# A minibinder interface with Nosema nucleolar essential protein 1

## The two contact helices

The starting design is a 70-residue minibinder that lays its first and third helices against nucleolar essential protein 1 from Nosema. All structures and binding outcomes described here are computed, and none is measured in an experiment.

Target sequence, possibly a single domain of the protein: MTFLTVILKNSEILKKNDAFYKTHRSLKILLTSPLAKTSYLRVILHTSSNVMIELNSKLDIPSDIDEYSEMMEYLSKRMKLKTSDNKILAKVVKSKIEEHLDPNTYKIGLSPEGKQLTIDNSENVSYSVFINVDKEKEMNYEVEYNIRVSDYELGIDHSLFRLVNLFEKAYEIF

Starting binder sequence: DELEKLDEKAHDLYLAIYKEYNKELKGKKKSEYKPSKKIRKLFKEFYEFIKKNKLKYLDEIYEDLKERIF

The predicted pose of the binder on its target:
Amino acid sequence: MTFLTVILKNSEILKKNDAFYKTHRSLKILLTSPLAKTSYLRVILHTSSNVMIELNSKLDIPSDIDEYSEMMEYLSKRMKLKTSDNKILAKVVKSKIEEHLDPNTYKIGLSPEGKQLTIDNSENVSYSVFINVDKEKEMNYEVEYNIRVSDYELGIDHSLFRLVNLFEKAYEIF
Amino acid sequence: DELEKLDEKAHDLYLAIYKEYNKELKGKKKSEYKPSKKIRKLFKEFYEFIKKNKLKYLDEIYEDLKERIF
């Protein structure tokens, strides 16, 4: 059962702008985490061009930026990335995010003024965290509430590192 | 850019602790676990990296990890 879905809003996978590099760093942090080695994490990209991509937590994100770029170009053309045994690691999906979230998931955002995160680790509780990769753009999604993951002012990659660490603690993964 | 490389190294140290902890915990209950010399060395390395590079925002992660393992 997936306990945490991270939605990267205003992400970029093709045009090598600031959001592209932030998207890459965010994916590296999320998909190399201990949390990703379980089935508890799912990542969704919702790009500035309204393309939505569902990523399996087992997807290996290339550290080399050129290899990463080639992977994303392939995904944008083929709509899917698969293993040799036909397991889907990434797929382009319809743009309505609610169709891809658990019906009872808590929809939350990150804000320095948000509430301290308290995670309910019950088996039927899941969280969908919406994170804006490009602060110059509107997220255009109304979350139920915002949370604060640190007492420090953090950029997106540090916030994600802390976010997965908090869930790893709550789910006793690490 | 320099901060990004420091963050990547910090994350690698975090993952190294995770991998070694899981190896040592295998087949045991958490209540039976005693941190090895190797785990203590990795924690010292992580702590020293954080302090040397003044990465105070990682103190929260370090303390939570220490509490979970020790």

On helix 1 of the binder, Glu4 forms a salt bridge with target Arg25, and His11 rests against target Ile29 and Phe161. Binder Tyr14, Leu15 and Tyr18 gather around target Pro34. On helix 3, Tyr57 lies against target Tyr152, Leu154 and His158, while Ile61 covers target Phe161, Arg162 and Asn165. Binder Asp64 pairs with target Arg162 and Lys169, and both helices reach the target's terminal Phe174.

Each trial applies one or more mutations to the baseline, the best design up to that point, and is compared with it.

## The middle of helix 1 and the end of helix 3

In trial 1, Tyr14→Asn ranks lower than the starting design. This helix 1 tyrosine touches target Pro34, Phe161 and Phe174 and hydrogen bonds to target Asn165 and Glu168. The variant cannot be placed reliably on the target, so its contacts are unknown. Asparagine can still form hydrogen bonds, but it is probably too short and polar to replace a ring against these nonpolar side chains. Tyr14 stays.

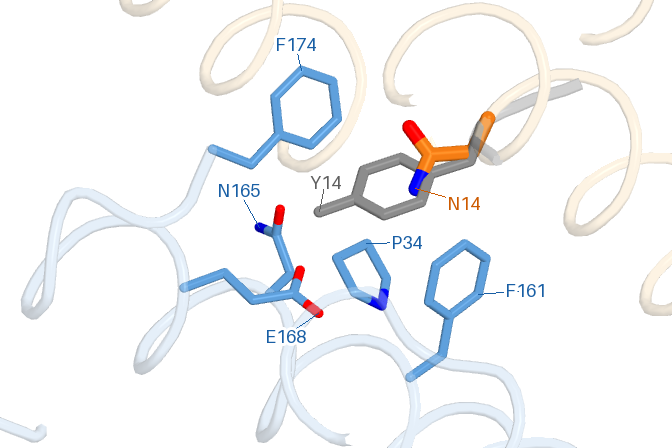
Binder Tyr14→Asn beside target Pro34, Phe161, Asn165, Glu168 and Phe174, with the old side chain in gray, the new one in orange and target residues in blue. Each close-up shows one of several predicted models, with close polar atoms joined by dashes; the discussion ignores those that don't recur across predictions.

Trial 2 introduces His11→Ser, one turn earlier in helix 1, and scores far above the baseline. Where histidine leans on target Ile29 and Phe161, serine sits against target Asp157 and hydrogen bonds to both it and target Arg25. The binder also shifts. Its Glu4 trades target Arg25 for Lys22 as a salt-bridge partner, coming near the like-charged target Asp18, and its Glu8 settles against target Arg25. Binder Tyr14 gives up its contacts with target Pro34 and Asn165. A small hydroxyl side chain plausibly lets the helix seat in a way that the bulkier ring prevents. The Ser11 design becomes the baseline.

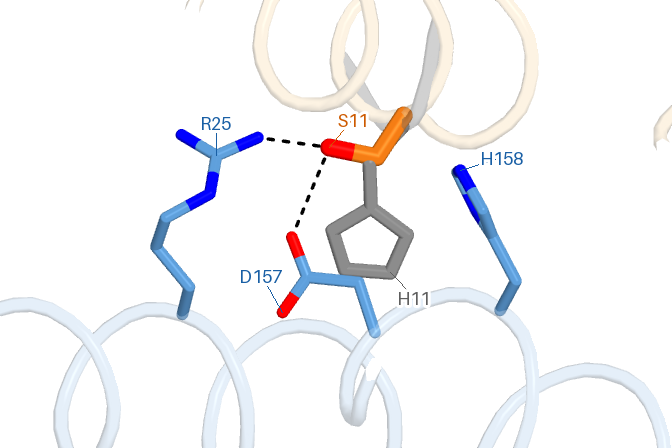
Binder His11→Ser with target Arg25, Asp157 and His158.

Trial 3 pairs Leu15→Glu with Arg68→Phe and gives a far poorer predicted binder. In the baseline, binder Leu15 touches target Ile29, and binder Arg68, near the end of helix 3, forms a salt bridge with target Glu168. No dependable model of the new complex emerges. Placing a charge beside isoleucine and removing an ion pair could each be costly, but their effects cannot be separated here. Neither mutation is kept.

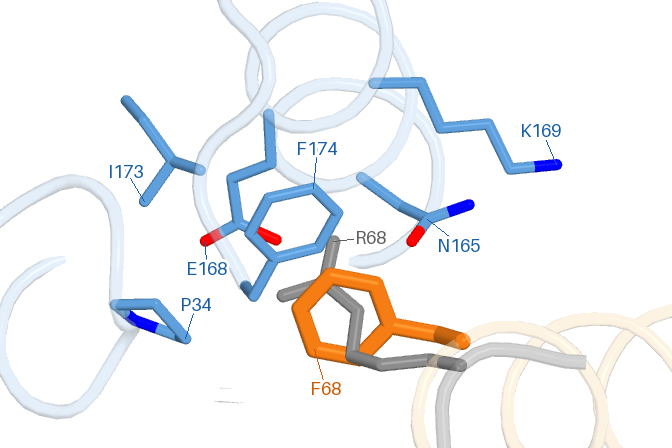
Binder Arg68→Phe among target Pro34, Glu168, Lys169 and Phe174.

Trial 4 combines Ser11→His, Leu15→Ile, Leu25→Ile and Arg68→Leu, and ranks far lower. The mutations remove the serine hydroxyl that bonds to target Arg25 and Asp157, along with the charge that pairs with target Glu168. They also reshape the side chain against target Ile29 and the one that grazes target Phe174. The variant's placement is uncertain. Given trial 2, the return of histidine is a likely contributor, although the other mutations may share the cost. The baseline stands.

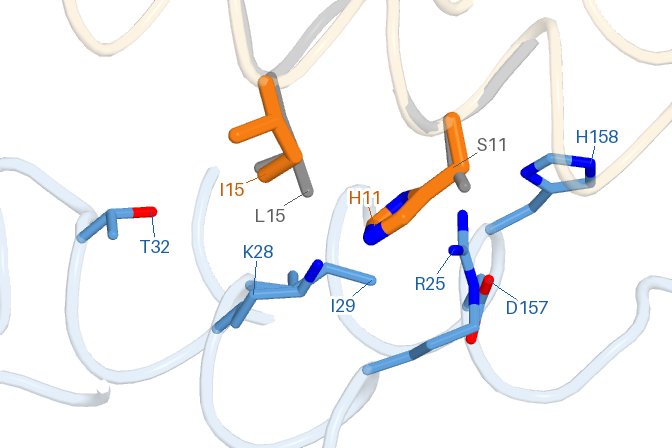
Binder Ser11→His and Leu15→Ile near target Arg25, Ile29, Thr32 and Asp157.

With Leu15→Val alone, trial 5 ranks about level with the baseline. Valine keeps the contact with target Ile29 and adds one with target Thr32, while binder Glu4 loses its salt bridge to target Lys22. A smaller hydrophobic side chain appears sufficient for this patch, but it brings no clear advantage and is not adopted in this trial.

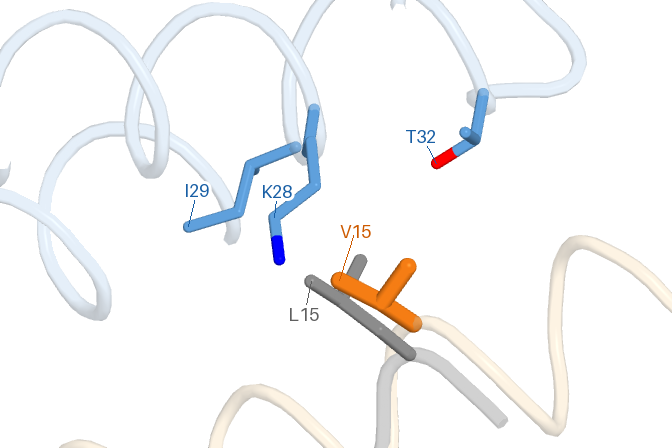
Binder Leu15→Val beside target Lys28, Ile29 and Thr32.

## The acidic face of helix 3 and the length of helix 1

Glu60→Leu, in trial 6, is predicted to weaken binding. The helix 3 glutamate hydrogen bonds to target Ser150 and forms a salt bridge with target Arg162, although it also lies near the negative charge of target Asp151. Leucine retains only a packing contact with that arginine. The polar interactions seem to be worth more than any relief from charge repulsion, and Glu60 remains.

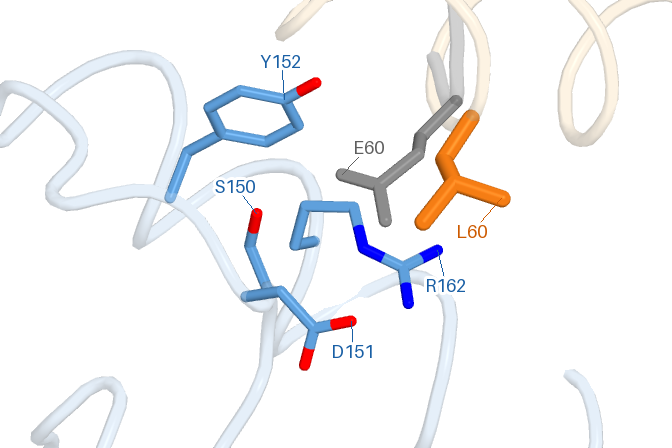
Binder Glu60→Leu with target Ser150, Asp151, Tyr152 and Arg162.

Trial 7 joins Leu15→Val to Leu25→Ser and ranks higher than the baseline. Valine preserves the contact with target Ile29. At the far end of helix 1, serine rests against target Phe174, which the leucine only brushes. Binder Tyr33 also reaches that ring, binder Tyr14 meets target Ile29, and binder Lys19 hydrogen bonds to target Ser63. Meanwhile, binder Tyr18 loses its contacts with target Ser33 and Glu168. Because valine alone makes little difference in trial 5, the gain probably comes from Ser25 or from the combination. Both mutations are carried forward.

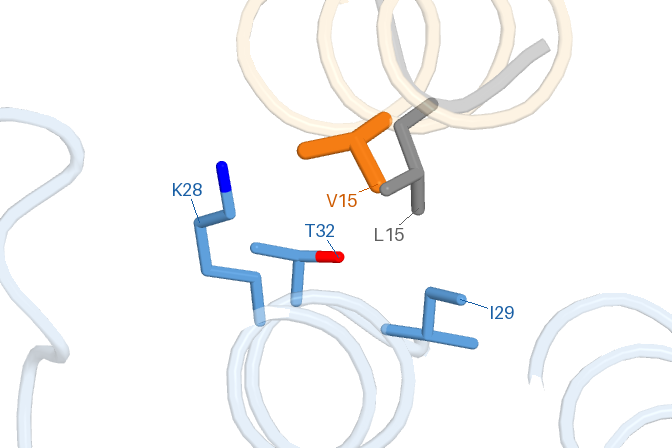
Binder Leu15→Val with neighbouring target residues Lys28, Ile29 and Thr32.

In trial 8, Tyr21→Met, Asn22→Tyr, Glu60→Trp and Asp64→Asn together score far below the baseline. On helix 1, methionine finds no lasting contact to replace that of Tyr21 with target Phe174. The new Tyr22 touches target Lys37 but lacks the asparagine's hydrogen bond to the backbone of target Thr32. Binder Ser25 and Tyr33 also part from target Phe174.

On helix 3, tryptophan spreads over target Phe161, Arg162 and Asn165, and Asn64 keeps a hydrogen bond to target Asn165. However, the salt bridges from these positions to target Arg162 and Lys169 disappear, as does the hydrogen bond to target Ser150. Neutralizing two acids opposite a basic patch is a plausible cause, though no single mutation is isolated. All four are discarded.

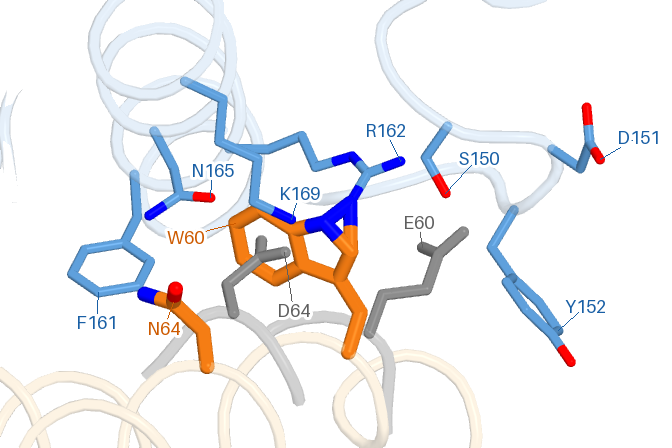
Binder Glu60→Trp and Asp64→Asn opposite target Ser150, Phe161, Arg162, Asn165 and Lys169.

## The Pro34 patch of the target and the interface rim

Trial 9 makes Leu3→Arg, Tyr18→Leu, Lys34→Arg and Arg68→Leu, yielding a better predicted binder. Near the start of helix 1, Arg3 hydrogen bonds to the backbone of target Glu153, whereas leucine has no stable partner. Binder Leu18 keeps the tyrosine's contacts with target Pro34 and Phe161, and binder loop position 34 makes no consistent contact with either side chain.

Binder Leu68 gives up the arginine's salt bridge to target Glu168 and its hydrogen bond to the backbone of target Ile173, and lies against target Pro34 and Phe174. Binder Asp64 gains a contact with target Phe161, while binder Ser25 and Tyr33 leave target Phe174. Nonpolar packing around the proline and the new backbone bond may both help, but the gain belongs to the set. All four mutations enter the baseline.

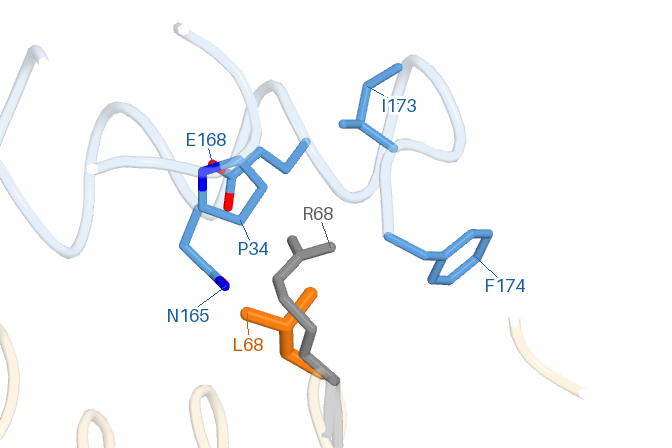
Binder Arg68→Leu beside target Pro34, Glu168, Ile173 and Phe174.

The combination of Arg3→Pro, Ala10→Lys, Leu18→Ala and Leu68→Ala in trial 10 is predicted to weaken binding greatly. No trustworthy bound arrangement is found, so any explanation rests on the baseline contacts. The alanines offer much less surface to target Pro34, Phe161 and Phe174. Proline cannot donate the arginine's hydrogen bond to target Glu153, and lysine adds length and charge where binder Ala10 just grazes target His158. Any of these could contribute, and none is kept.

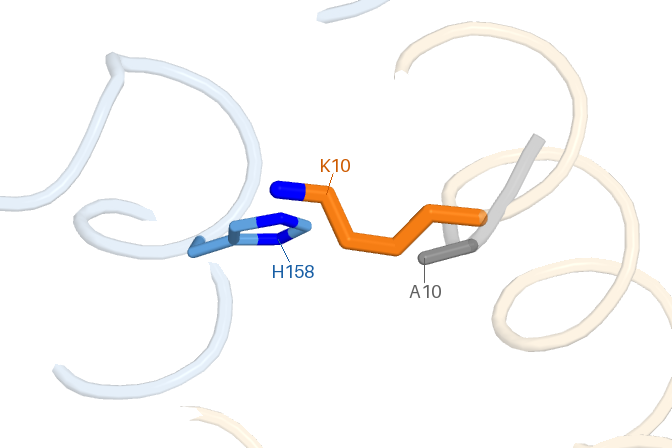
Binder Ala10→Lys next to target His158.

Trial 11, Lys56→Gln, leaves the ranking essentially unchanged. Both side chains make only glancing contact with target Tyr152 from helix 3, which suggests that the positive charge matters little at this edge. The baseline keeps Lys56.

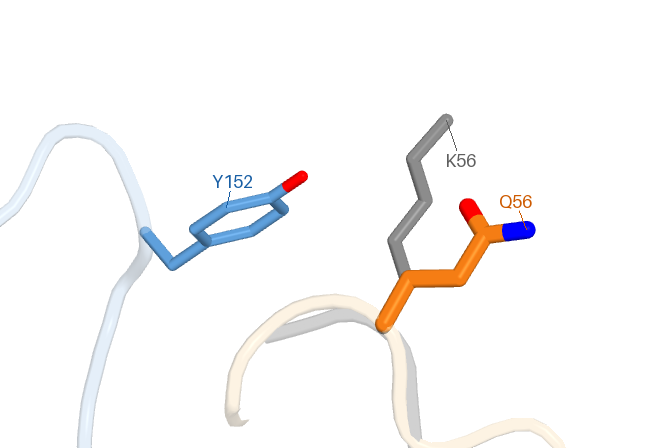
Binder Lys56→Gln next to target Tyr152.

In trial 12, Lys30→Arg scores about the same as the baseline. This binder loop residue rests on target Phe174 in either form. Both side chains are long and positively charged, so they probably meet the aromatic ring in similar ways. Lys30 is retained.

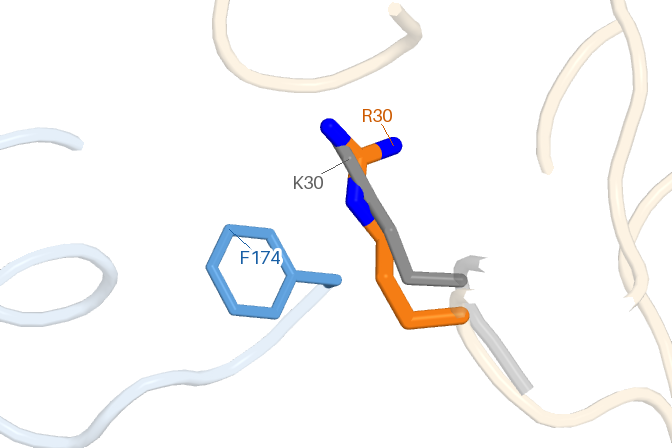
Binder Lys30→Arg beside target Phe174.

## The target surface from Tyr152 to Arg162

Trial 13 applies Tyr57→Glu and Glu60→Asp to helix 3 and ranks far lower. Glu57 still touches target Tyr152 and Leu154 but loses target His158, and it presents a charge to a largely nonpolar surface that an aromatic ring should suit better. The shorter Asp60 keeps the salt bridge to target Arg162 but loses the hydrogen bond to target Ser150.

Helix 1 is affected too. Binder Arg3 loses its hydrogen bond to target Glu153, and binder Glu8 and Ser11 lose theirs to target Arg25. A new salt bridge between binder Asp12 and target Lys28 apparently does not compensate. The share of each mutation is unresolved, and both are dropped.

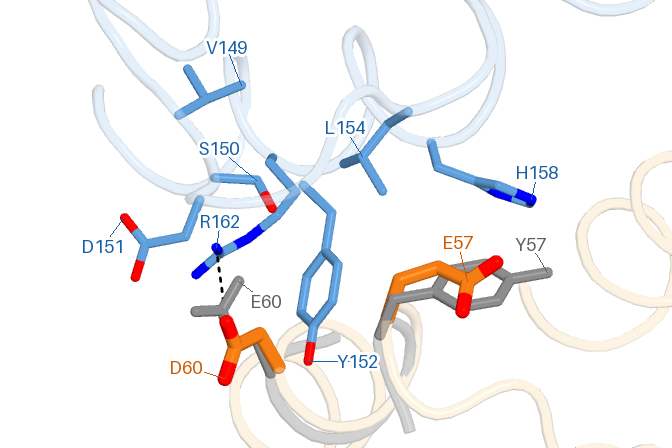
Binder Tyr57→Glu and Glu60→Asp with target Ser150, Tyr152, Leu154, His158 and Arg162.

Ser11→His on its own, in trial 14, produces a far poorer predicted binder. It removes the hydroxyl that bonds to target Arg25 and Asp157, and the variant has no reliable position on the target. Histidine can also form hydrogen bonds, so its size and geometry are the more likely problem. The result agrees with trial 2, now in a different sequence background, and Ser11 stays.

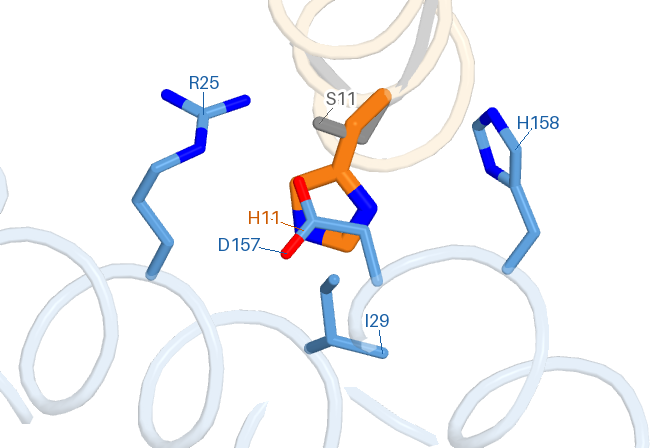
Binder Ser11→His among target Arg25, Ile29, Asp157 and His158.

In trial 15, Ile61→Ser scores far below the baseline. The helix 3 isoleucine sits against target His158, Phe161 and Arg162, in the middle of the site. The variant's contacts cannot be assigned with confidence, but a small polar side chain probably leaves this surface poorly covered. Serine thus seems useful where it finds hydrogen-bond partners, as at binder position 11, and a poor substitute where nonpolar bulk makes the contact. Ile61 is kept.

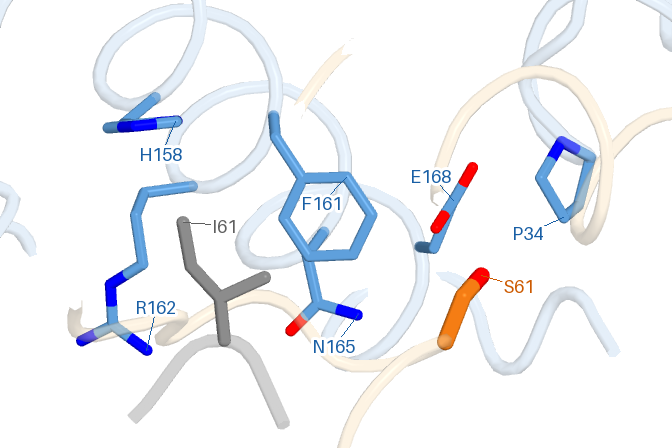
Binder Ile61→Ser facing target His158, Phe161, Arg162 and Asn165.

## The interface as a whole

The best design is the one from trial 9, which ranks far higher than the start and has a confidently predicted interface. It carries Leu3→Arg, His11→Ser, Leu15→Val, Tyr18→Leu, Leu25→Ser, Lys34→Arg and Arg68→Leu.

Final binder sequence: DEREKLDEKASDLYVAILKEYNKESKGKKKSEYRPSKKIRKLFKEFYEFIKKNKLKYLDEIYEDLKELIF

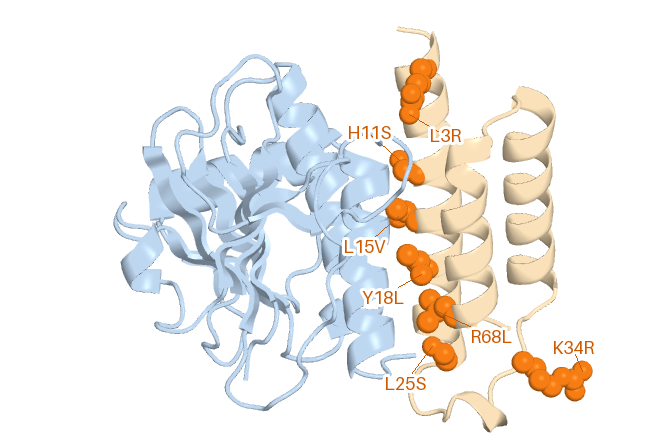
The whole final complex, with the target in pale blue, the binder in pale orange and side chains that differ from the start as orange spheres.

The predictions favor a binder that covers the target's nonpolar surface with aromatic and aliphatic side chains. Binder Tyr14 and Ile61, both against target His158 and Phe161, have the most direct support, since a smaller polar replacement for either ranks lower. Leucine or valine serves at binder position 15, against target Ile29. Evidence from combined mutations also favors binder Tyr57 against target Tyr152 and Leu154, and leucines at binder positions 18 and 68 around target Pro34.

Around that core, the predictions favor closely matched polar groups. The clearest is a small serine at binder position 11, linking target Arg25 and Asp157. Glutamate at binder position 60 reaches both target Ser150 and Arg162, and binder Asp64 pairs with target Arg162 and Lys169, though it is never tested alone. Binder Arg3 and Ser25 accompany gains without being isolated, while binder positions 30 and 56 tolerate conservative changes. The changes to avoid, on these predictions, are histidine at binder position 11, small or charged side chains in place of the hydrophobic contacts, and loss of the acids that face the target's basic patch.